A patch of protein surface that mixes aromatic and aliphatic side chains with charged groups and exposed backbone poses a double problem: a binder must cover the nonpolar parts without stranding the polar ones. Here the patch is a short helix with neighboring loops and strand residues on 7,8-dihydroneopterin aldolase, and the binder is a helical miniprotein of 63 residues.

Target sequence: MDAIIIEGLKVETVIGCFNWERQIIQPLMLDLTIHNDLSRAAESDKLEDTLNYAQICELSAQAIQQAKPELIEHAANLVLQCLFETFPSIEKITITIRKPAIIAEANAVGIRLERTRNNFCARPSE

Starting binder: SRAAFEAGVKRLIQLFQALSSRMTPRDRAESHQLLEDLELRPTLATYRRARRKILEAKRKIDQ

Here is the predicted structure of the unmutated complex.
Amino acid sequence: MDAIIIEGLKVETVIGCFNWERQIIQPLMLDLTIHNDLSRAAESDKLEDTLNYAQICELSAQAIQQAKPELIEHAANLVLQCLFETFPSIEKITITIRKPAIIAEANAVGIRLERTRNNFCARPSE
Amino acid sequence: SRAAFEAGVKRLIQLFQALSSRMTPRDRAESHQLLEDLELRPTLATYRRARRKILEAKRKIDQ
Repeated sequence: MDAIIIEGLKVETVIGCFNWERQIIQPLMLDLTIHNDLSRAAESDKLEDTLNYAQICELSAQAIQQAKPELIEHAANLVLQCLFETFPSIEKITITIRKPAIIAEANAVGIRLERTRNNFCARPSE
Repeated sequence: SRAAFEAGVKRLIQLFQALSSRMTPRDRAESHQLLEDLELRPTLATYRRARRKILEAKRKIDQ
């Protein structure tokens, strides 16, 4: 299945459950795989036939930054909601969010969610 | 006093914020853990451990 790939998107935000974390800005690293038919853009070489990659990055960052979530699972869900609502042609999204340098023995701790539009949009409205 | 302790902890958190992007990944991760420990057990001992680590990281950055 065709996909747009965004790797290593850095989002500076308030994130975490600890009170000391609520007082600071921390980096999150996002990977997005966005399943969308790319055949038209691949044939036409026209910008209007694909999704605006810069807008996807900006909306993803803003969804997290505005909410200041405690859990990275929730941060991921907010990005999914924003992107599915904004871009009707997206069929499936895989998102990985990593919180780097919080465990000395690990490069990062993170989560990965994968949702189709059908699975995600079956929820009540927010 | 409790107010003085809390003010010291707040200043330490602010110092960490100012330094964290310039710390090595290991120094940042260790500082993160020590700040969590300090919040969970707010004592002079946990405060001093966090402060010592963050100031050691600061010296590396300043050199």

All structures and binding effects here are computed, not measured, and may be mistaken. Each mutant is compared with the parent, the best design up to that point.

## Mutant 1: L35M

Leu35, in the binder's second helix, rests against the target's Trp20. Under L35M, the predicted affinity moves upward, and the mutant becomes the parent. Met35 touches the same tryptophan and nothing new. Its unbranched, flexible side chain may settle more easily against the indole ring, though the contacts alone do not explain the gain.

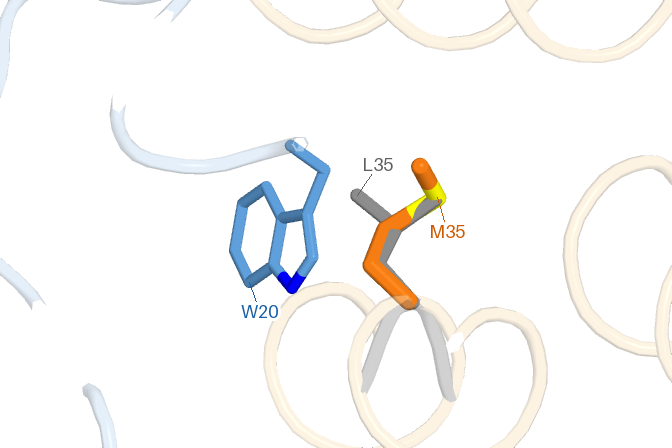
L35M beside target Trp20, with the old side chain in gray, the new one in orange and the target in blue. These views use one predicted model apiece and draw its polar contacts as dashes; the text counts only contacts that most of the models share.

## Mutant 2: Q17N

In the binder's first helix, Gln17 lies against target Ile24 and hydrogen-bonds to the backbone of Ile25. Modelling Q17N suggests better binding, so this edit is also carried forward. Asn17 keeps both interactions with one fewer methylene group. A shorter amide has less freedom to lose on binding, which may account for its advantage.

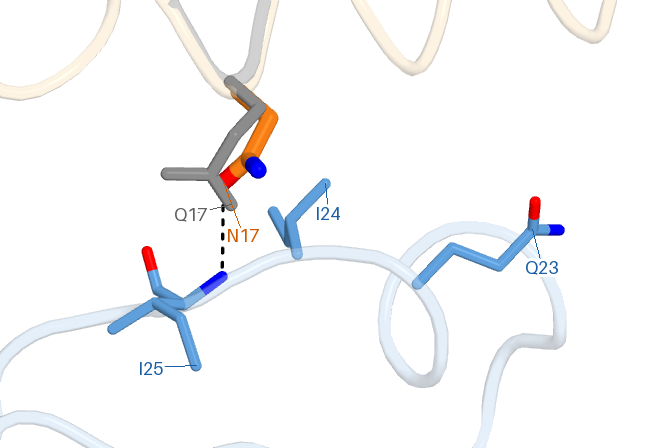
Q17N with target Gln23, Ile24 and Ile25.

## Mutant 3: M35L

This edit restores leucine where the binder's Met35 meets target Trp20. Predicted affinity goes down, and the parent keeps methionine. Leu35 still touches the ring, but the binder's Arg28 loses its hydrogen bond to target Gln26, perhaps through a small shift in how the helix sits.

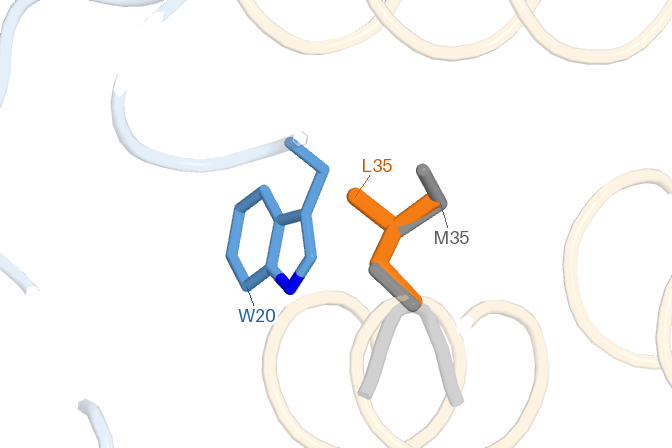
M35L next to target Trp20.

## Mutant 4: I13T and E30Q

The binder's Ile13, in the first helix, contacts target Trp20 and Gln23, while its Glu30, in the second, only grazes target Ala104. Together, I13T and E30Q are predicted to disfavor binding strongly and are discarded. The mutant cannot be placed reliably on the target. Putting a smaller, more polar residue beside the tryptophan is a plausible cause, but neither edit is tested alone.

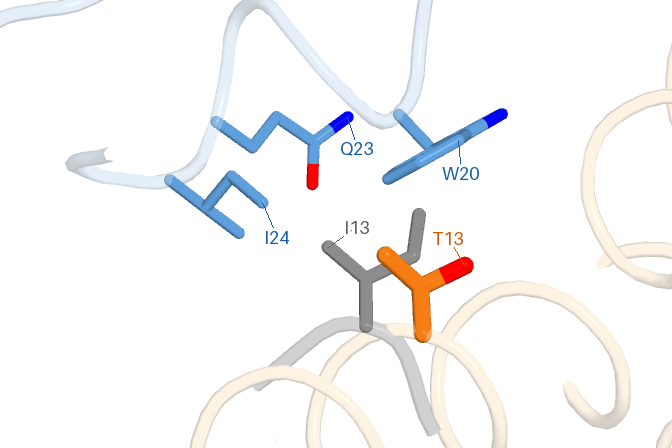
I13T with target Trp20, Gln23 and Ile24.

## Mutant 5: H32Y and E36I

In the binder's second helix, His32 touches target Trp20 and Ile102. One turn along, Glu36 lies against target Phe18 and Trp20, and in the starting design it sits near the like-charged Glu21. Under H32Y and E36I, the computed affinity moves upward, and both edits pass into the parent.

Tyr32 keeps the histidine's contacts, adds target Glu21, and hydrogen-bonds to both Glu21 and Lys99. Ile36 meets the same two aromatic rings without bringing a charge. Elsewhere, the binder's Arg28 gains hydrogen bonds to the backbone of target Pro100 and Ala101, and its Gln33 gains one to the backbone of Ile102. The tyrosine's reach and the removal of a carboxylate could both help, and this mutant cannot separate them.

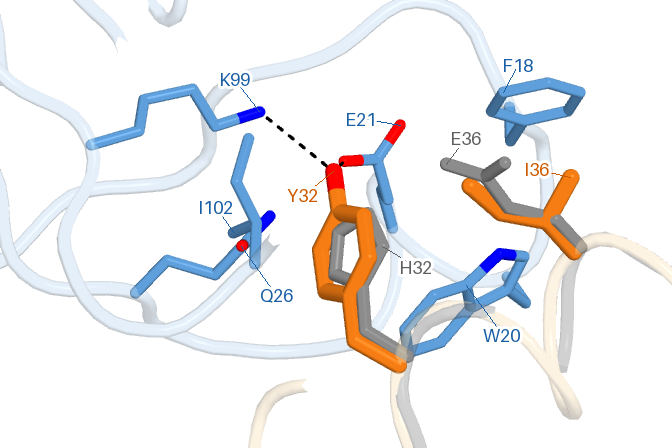
H32Y and E36I among target Phe18, Trp20, Glu21, Gln26, Lys99 and Ile102.

## Mutant 6: R26E and R28K

The binder's Arg26 just brushes target Ala104. Its Arg28 touches target Ala101 and hydrogen-bonds to Gln26 and the backbone of Pro100 and Ala101. Modelling R26E with R28K suggests poorer binding, so the parent stands.

Glu26 makes no lasting contact. Lys28 still touches Ala101 but keeps only the hydrogen bond to Pro100, and the binder's Ala29 no longer nestles against Ala101. Lysine probably cannot bridge as many acceptors as arginine's broad guanidinium group, although the charge reversal at position 26 may also contribute.

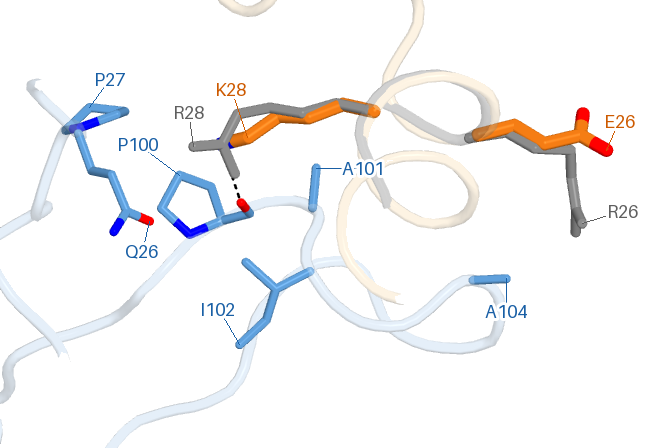
R26E and R28K with target Gln26, Pro100, Ala101 and Ala104.

## Mutant 7: P25I

Pro25, at the start of the binder's second helix, makes only glancing contact with target Ala101. Predicted affinity for the P25I variant falls steeply, and it is set aside. Ile25 reaches target Asn107, but the binder's Arg28 loses its hydrogen bond to Pro100 and its packing against Ala101, and the backbone-to-backbone hydrogen bond between binder Ala29 and target Ala101 disappears. Proline's rigid ring may hold this end of the helix in register with the target loop.

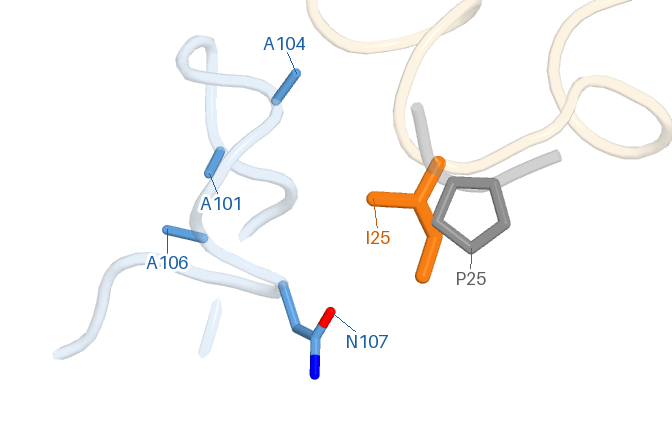
P25I near target Ala101, Ala104, Ala106 and Asn107.

## Mutant 8: E6D

Glu6, in the binder's first helix, has no persistent contact with the target. E6D is predicted to have an essentially neutral influence on binding and is not retained. Asp6 is likewise out of contact, so shortening the side chain while keeping its charge presumably leaves the interface undisturbed.

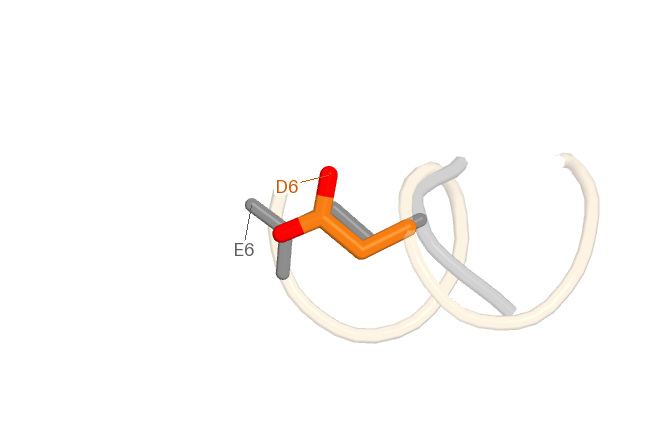
E6D, with no target residue close enough to be drawn.

## Mutant 9: F16L

Phe16, in the binder's first helix, spans target Trp20 and Ile24. Under F16L, the modelled affinity moves downward, and phenylalanine stays. Leu16 reaches only Trp20. The binder's Tyr32 now touches Ile24, its Arg26 touches Ala104 and its Arg28 touches Pro100, but Arg28 gives up both backbone hydrogen bonds and its packing against Ala101. The smaller side chain seems to let the binder settle differently, at the expense of its hold on the loop.

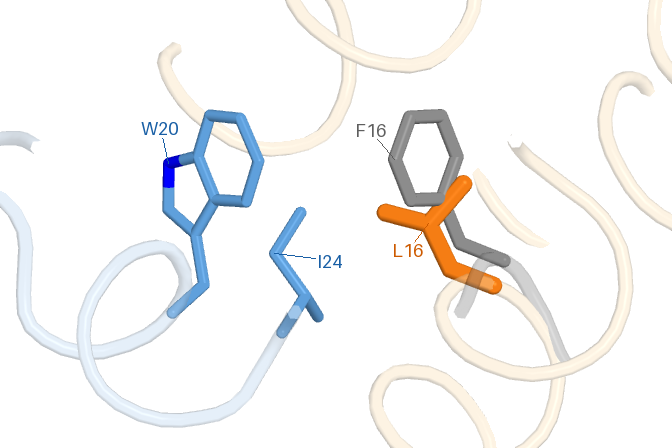
F16L with target Trp20 and Ile24.

## Mutant 10: M35L

Leucine again replaces the binder's Met35 against target Trp20, now in a parent carrying Tyr32 and Ile36. Modelling suggests roughly unchanged binding, and Met35 remains. Leu35 keeps the tryptophan contact, and this time the binder's Arg28 keeps its bond to target Gln26. Methionine's advantage appears to depend on context, possibly fading once neighboring residues secure the helix.

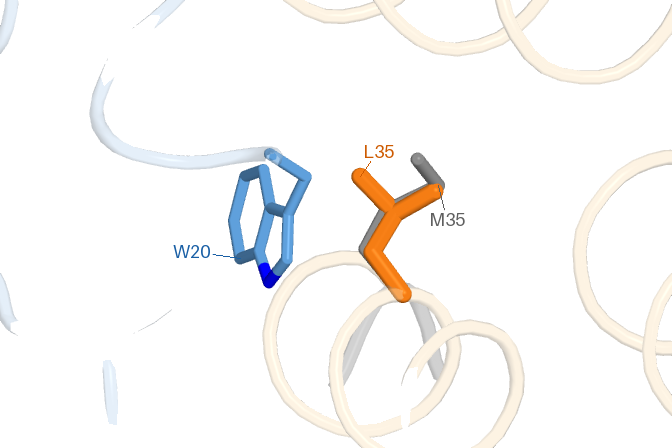
M35L beside target Trp20.

## Mutant 11: I36T

The binder's Ile36 lies against target Phe18 and Trp20. Predicted affinity for the I36T variant stays about the same, so the parent is kept. Thr36 still touches Phe18 and now hydrogen-bonds to Trp20, while the binder's Gln33 loses its bond to the Ile102 backbone. These changes may offset each other, and the position evidently need not be wholly nonpolar.

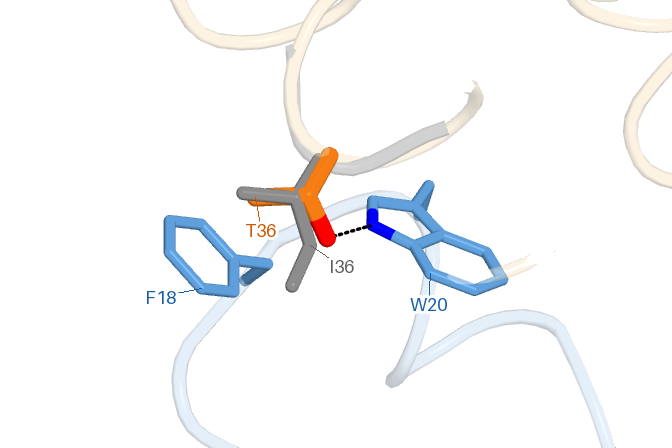
I36T with target Phe18 and Trp20.

## Mutant 12: Y32R

The binder's Tyr32 contacts target Trp20, Glu21 and Ile102 and hydrogen-bonds to Glu21 and Lys99. Y32R is predicted to disfavor binding sharply and is dropped. No dependable bound arrangement emerges. Arginine might pair with Glu21, but it would also bring positive charge near Lys99 and remove an aromatic ring, a feature that histidine and tyrosine share.

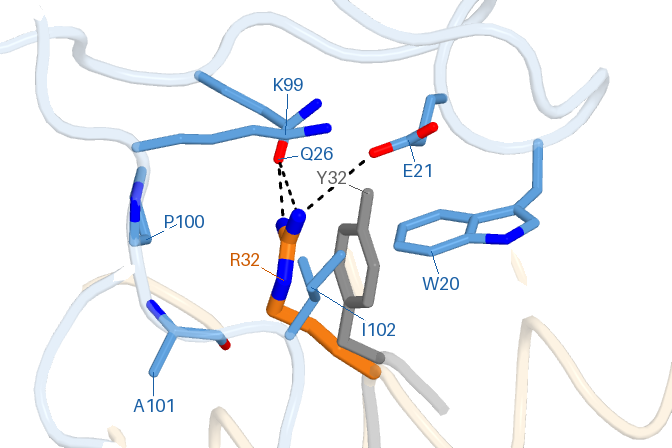
Y32R amid target Trp20, Glu21, Lys99 and Ile102.

## Mutant 13: R28A and E39M

The binder's Arg28 hydrogen-bonds to target Gln26, Pro100 and Ala101. Farther along the same helix, Glu39 lies against target Phe18, Asn19 and Trp20 and hydrogen-bonds to the backbone of the latter two. Under R28A and E39M, the predicted affinity drops far below the parent's, and neither edit is kept. The mutant's position on the target is uncertain. Neither new side chain can reproduce the old hydrogen bonds, so two anchors are probably lost at once, with the share of each unknown.

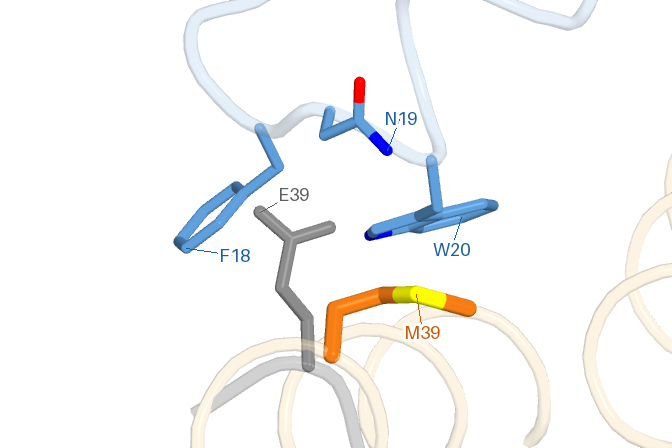
E39M with target Phe18, Asn19 and Trp20, the mutant laid onto the parent's pose.

## Mutant 14: R26K

The binder's Arg26 has only a marginal contact with target Ala104. Modelling R26K suggests much the same binding, and the parent is unchanged. Lys26 has no steady partner on the target, so that contact seems dispensable. This points toward R28K as the cause of the loss in mutant 6, although lysine does not test the effect of a negative charge here.

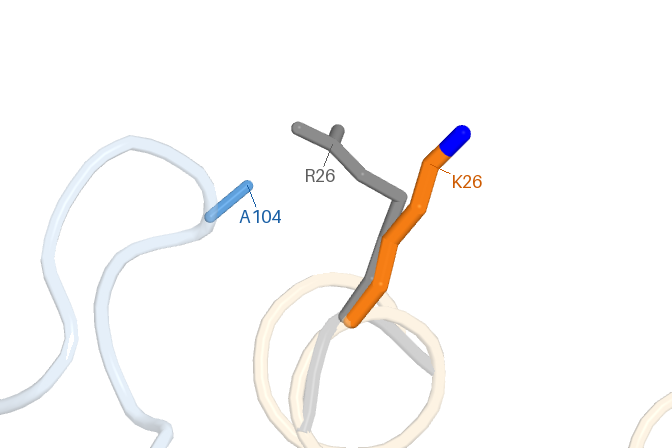
R26K near target Ala104.

## Mutant 15: N17T

The binder's Asn17 touches target Ile24 and hydrogen-bonds to the backbone of Ile25. Predicted affinity for the N17T variant goes down sharply, and asparagine stays. The mutant yields no trustworthy model of the complex. Both glutamine and asparagine reach the backbone with an amide, whereas threonine's hydroxyl, on a short, branched side chain, probably cannot.

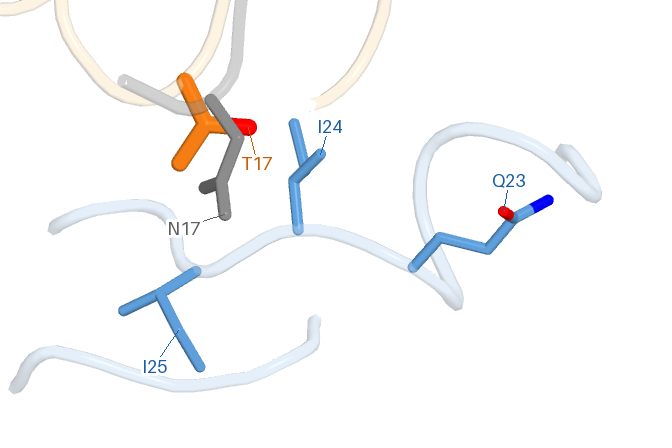
N17T with target Gln23, Ile24 and Ile25.

## Mutant 16: E39F

The binder's Glu39 rests against target Phe18, Asn19 and Trp20 and bonds to the backbone of Asn19 and Trp20. E39F is predicted to disfavor binding greatly and is not adopted. Its placement on the target is unresolved. The carboxylate likely caps exposed backbone NH groups at the start of the target's helix. Neither phenylalanine nor the methionine of mutant 13 can do that, however well they might suit the nearby rings.

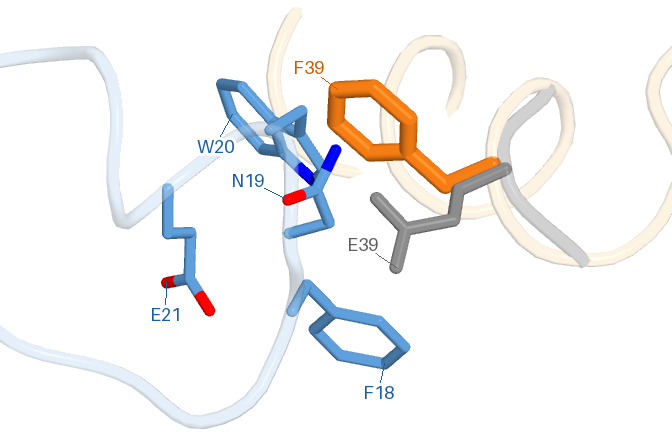
E39F with target Phe18, Asn19, Trp20 and Glu21, the mutant laid onto the parent's pose.

## The resulting design

The best design overall is mutant 5, which carries Q17N, H32Y, L35M and E36I. It is predicted to bind far better than the starting design, and its interface is modelled with confidence.

Final binder: SRAAFEAGVKRLIQLFNALSSRMTPRDRAESYQLMIDLELRPTLATYRRARRKILEAKRKIDQ

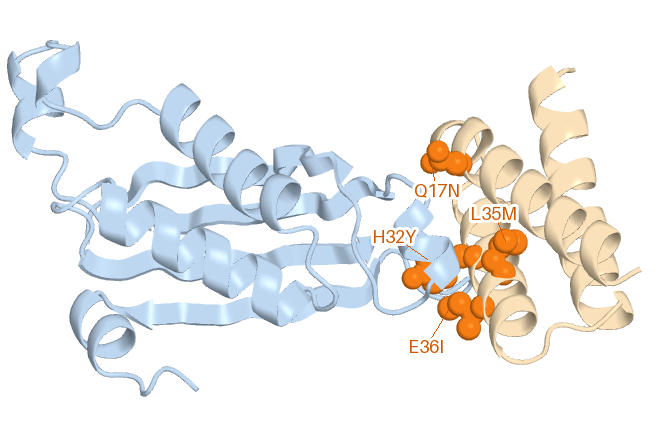
The whole final complex, with the target in pale blue, the binder in pale orange and the side chains that differ from the start as orange spheres.

## What this target asks of a binder

The predictions favor a largely nonpolar collar around the target's Trp20, Phe18 and Ile24, built from the binder's Ile13, Phe16, Tyr32, Met35, Ile36 and Leu40. Position 16 does better with a ring that spans Trp20 and Ile24, and position 32 suits an aromatic residue whose polar tip reaches Glu21 and Lys99. There is more latitude at 35, where leucine can serve in the final context, and at 36, which accepts threonine.

Around this collar, the predictions favor polar groups matched to the target's backbone: a short amide at binder position 17 for Ile25, a carboxylate at 39 for Asn19 and Trp20, and probably arginine at 28 for Pro100 and Ala101. The binder's Ala29 fits closely against the target's Ala101 to Ala104 loop, apparently aided by Pro25, while positions 6 and 26 tolerate conservative edits. The models argue against shrinking Phe16, replacing Pro25 with isoleucine, putting threonine at 17 or arginine at 32, and trading backbone-binding side chains for nonpolar ones, even beside aromatic rings.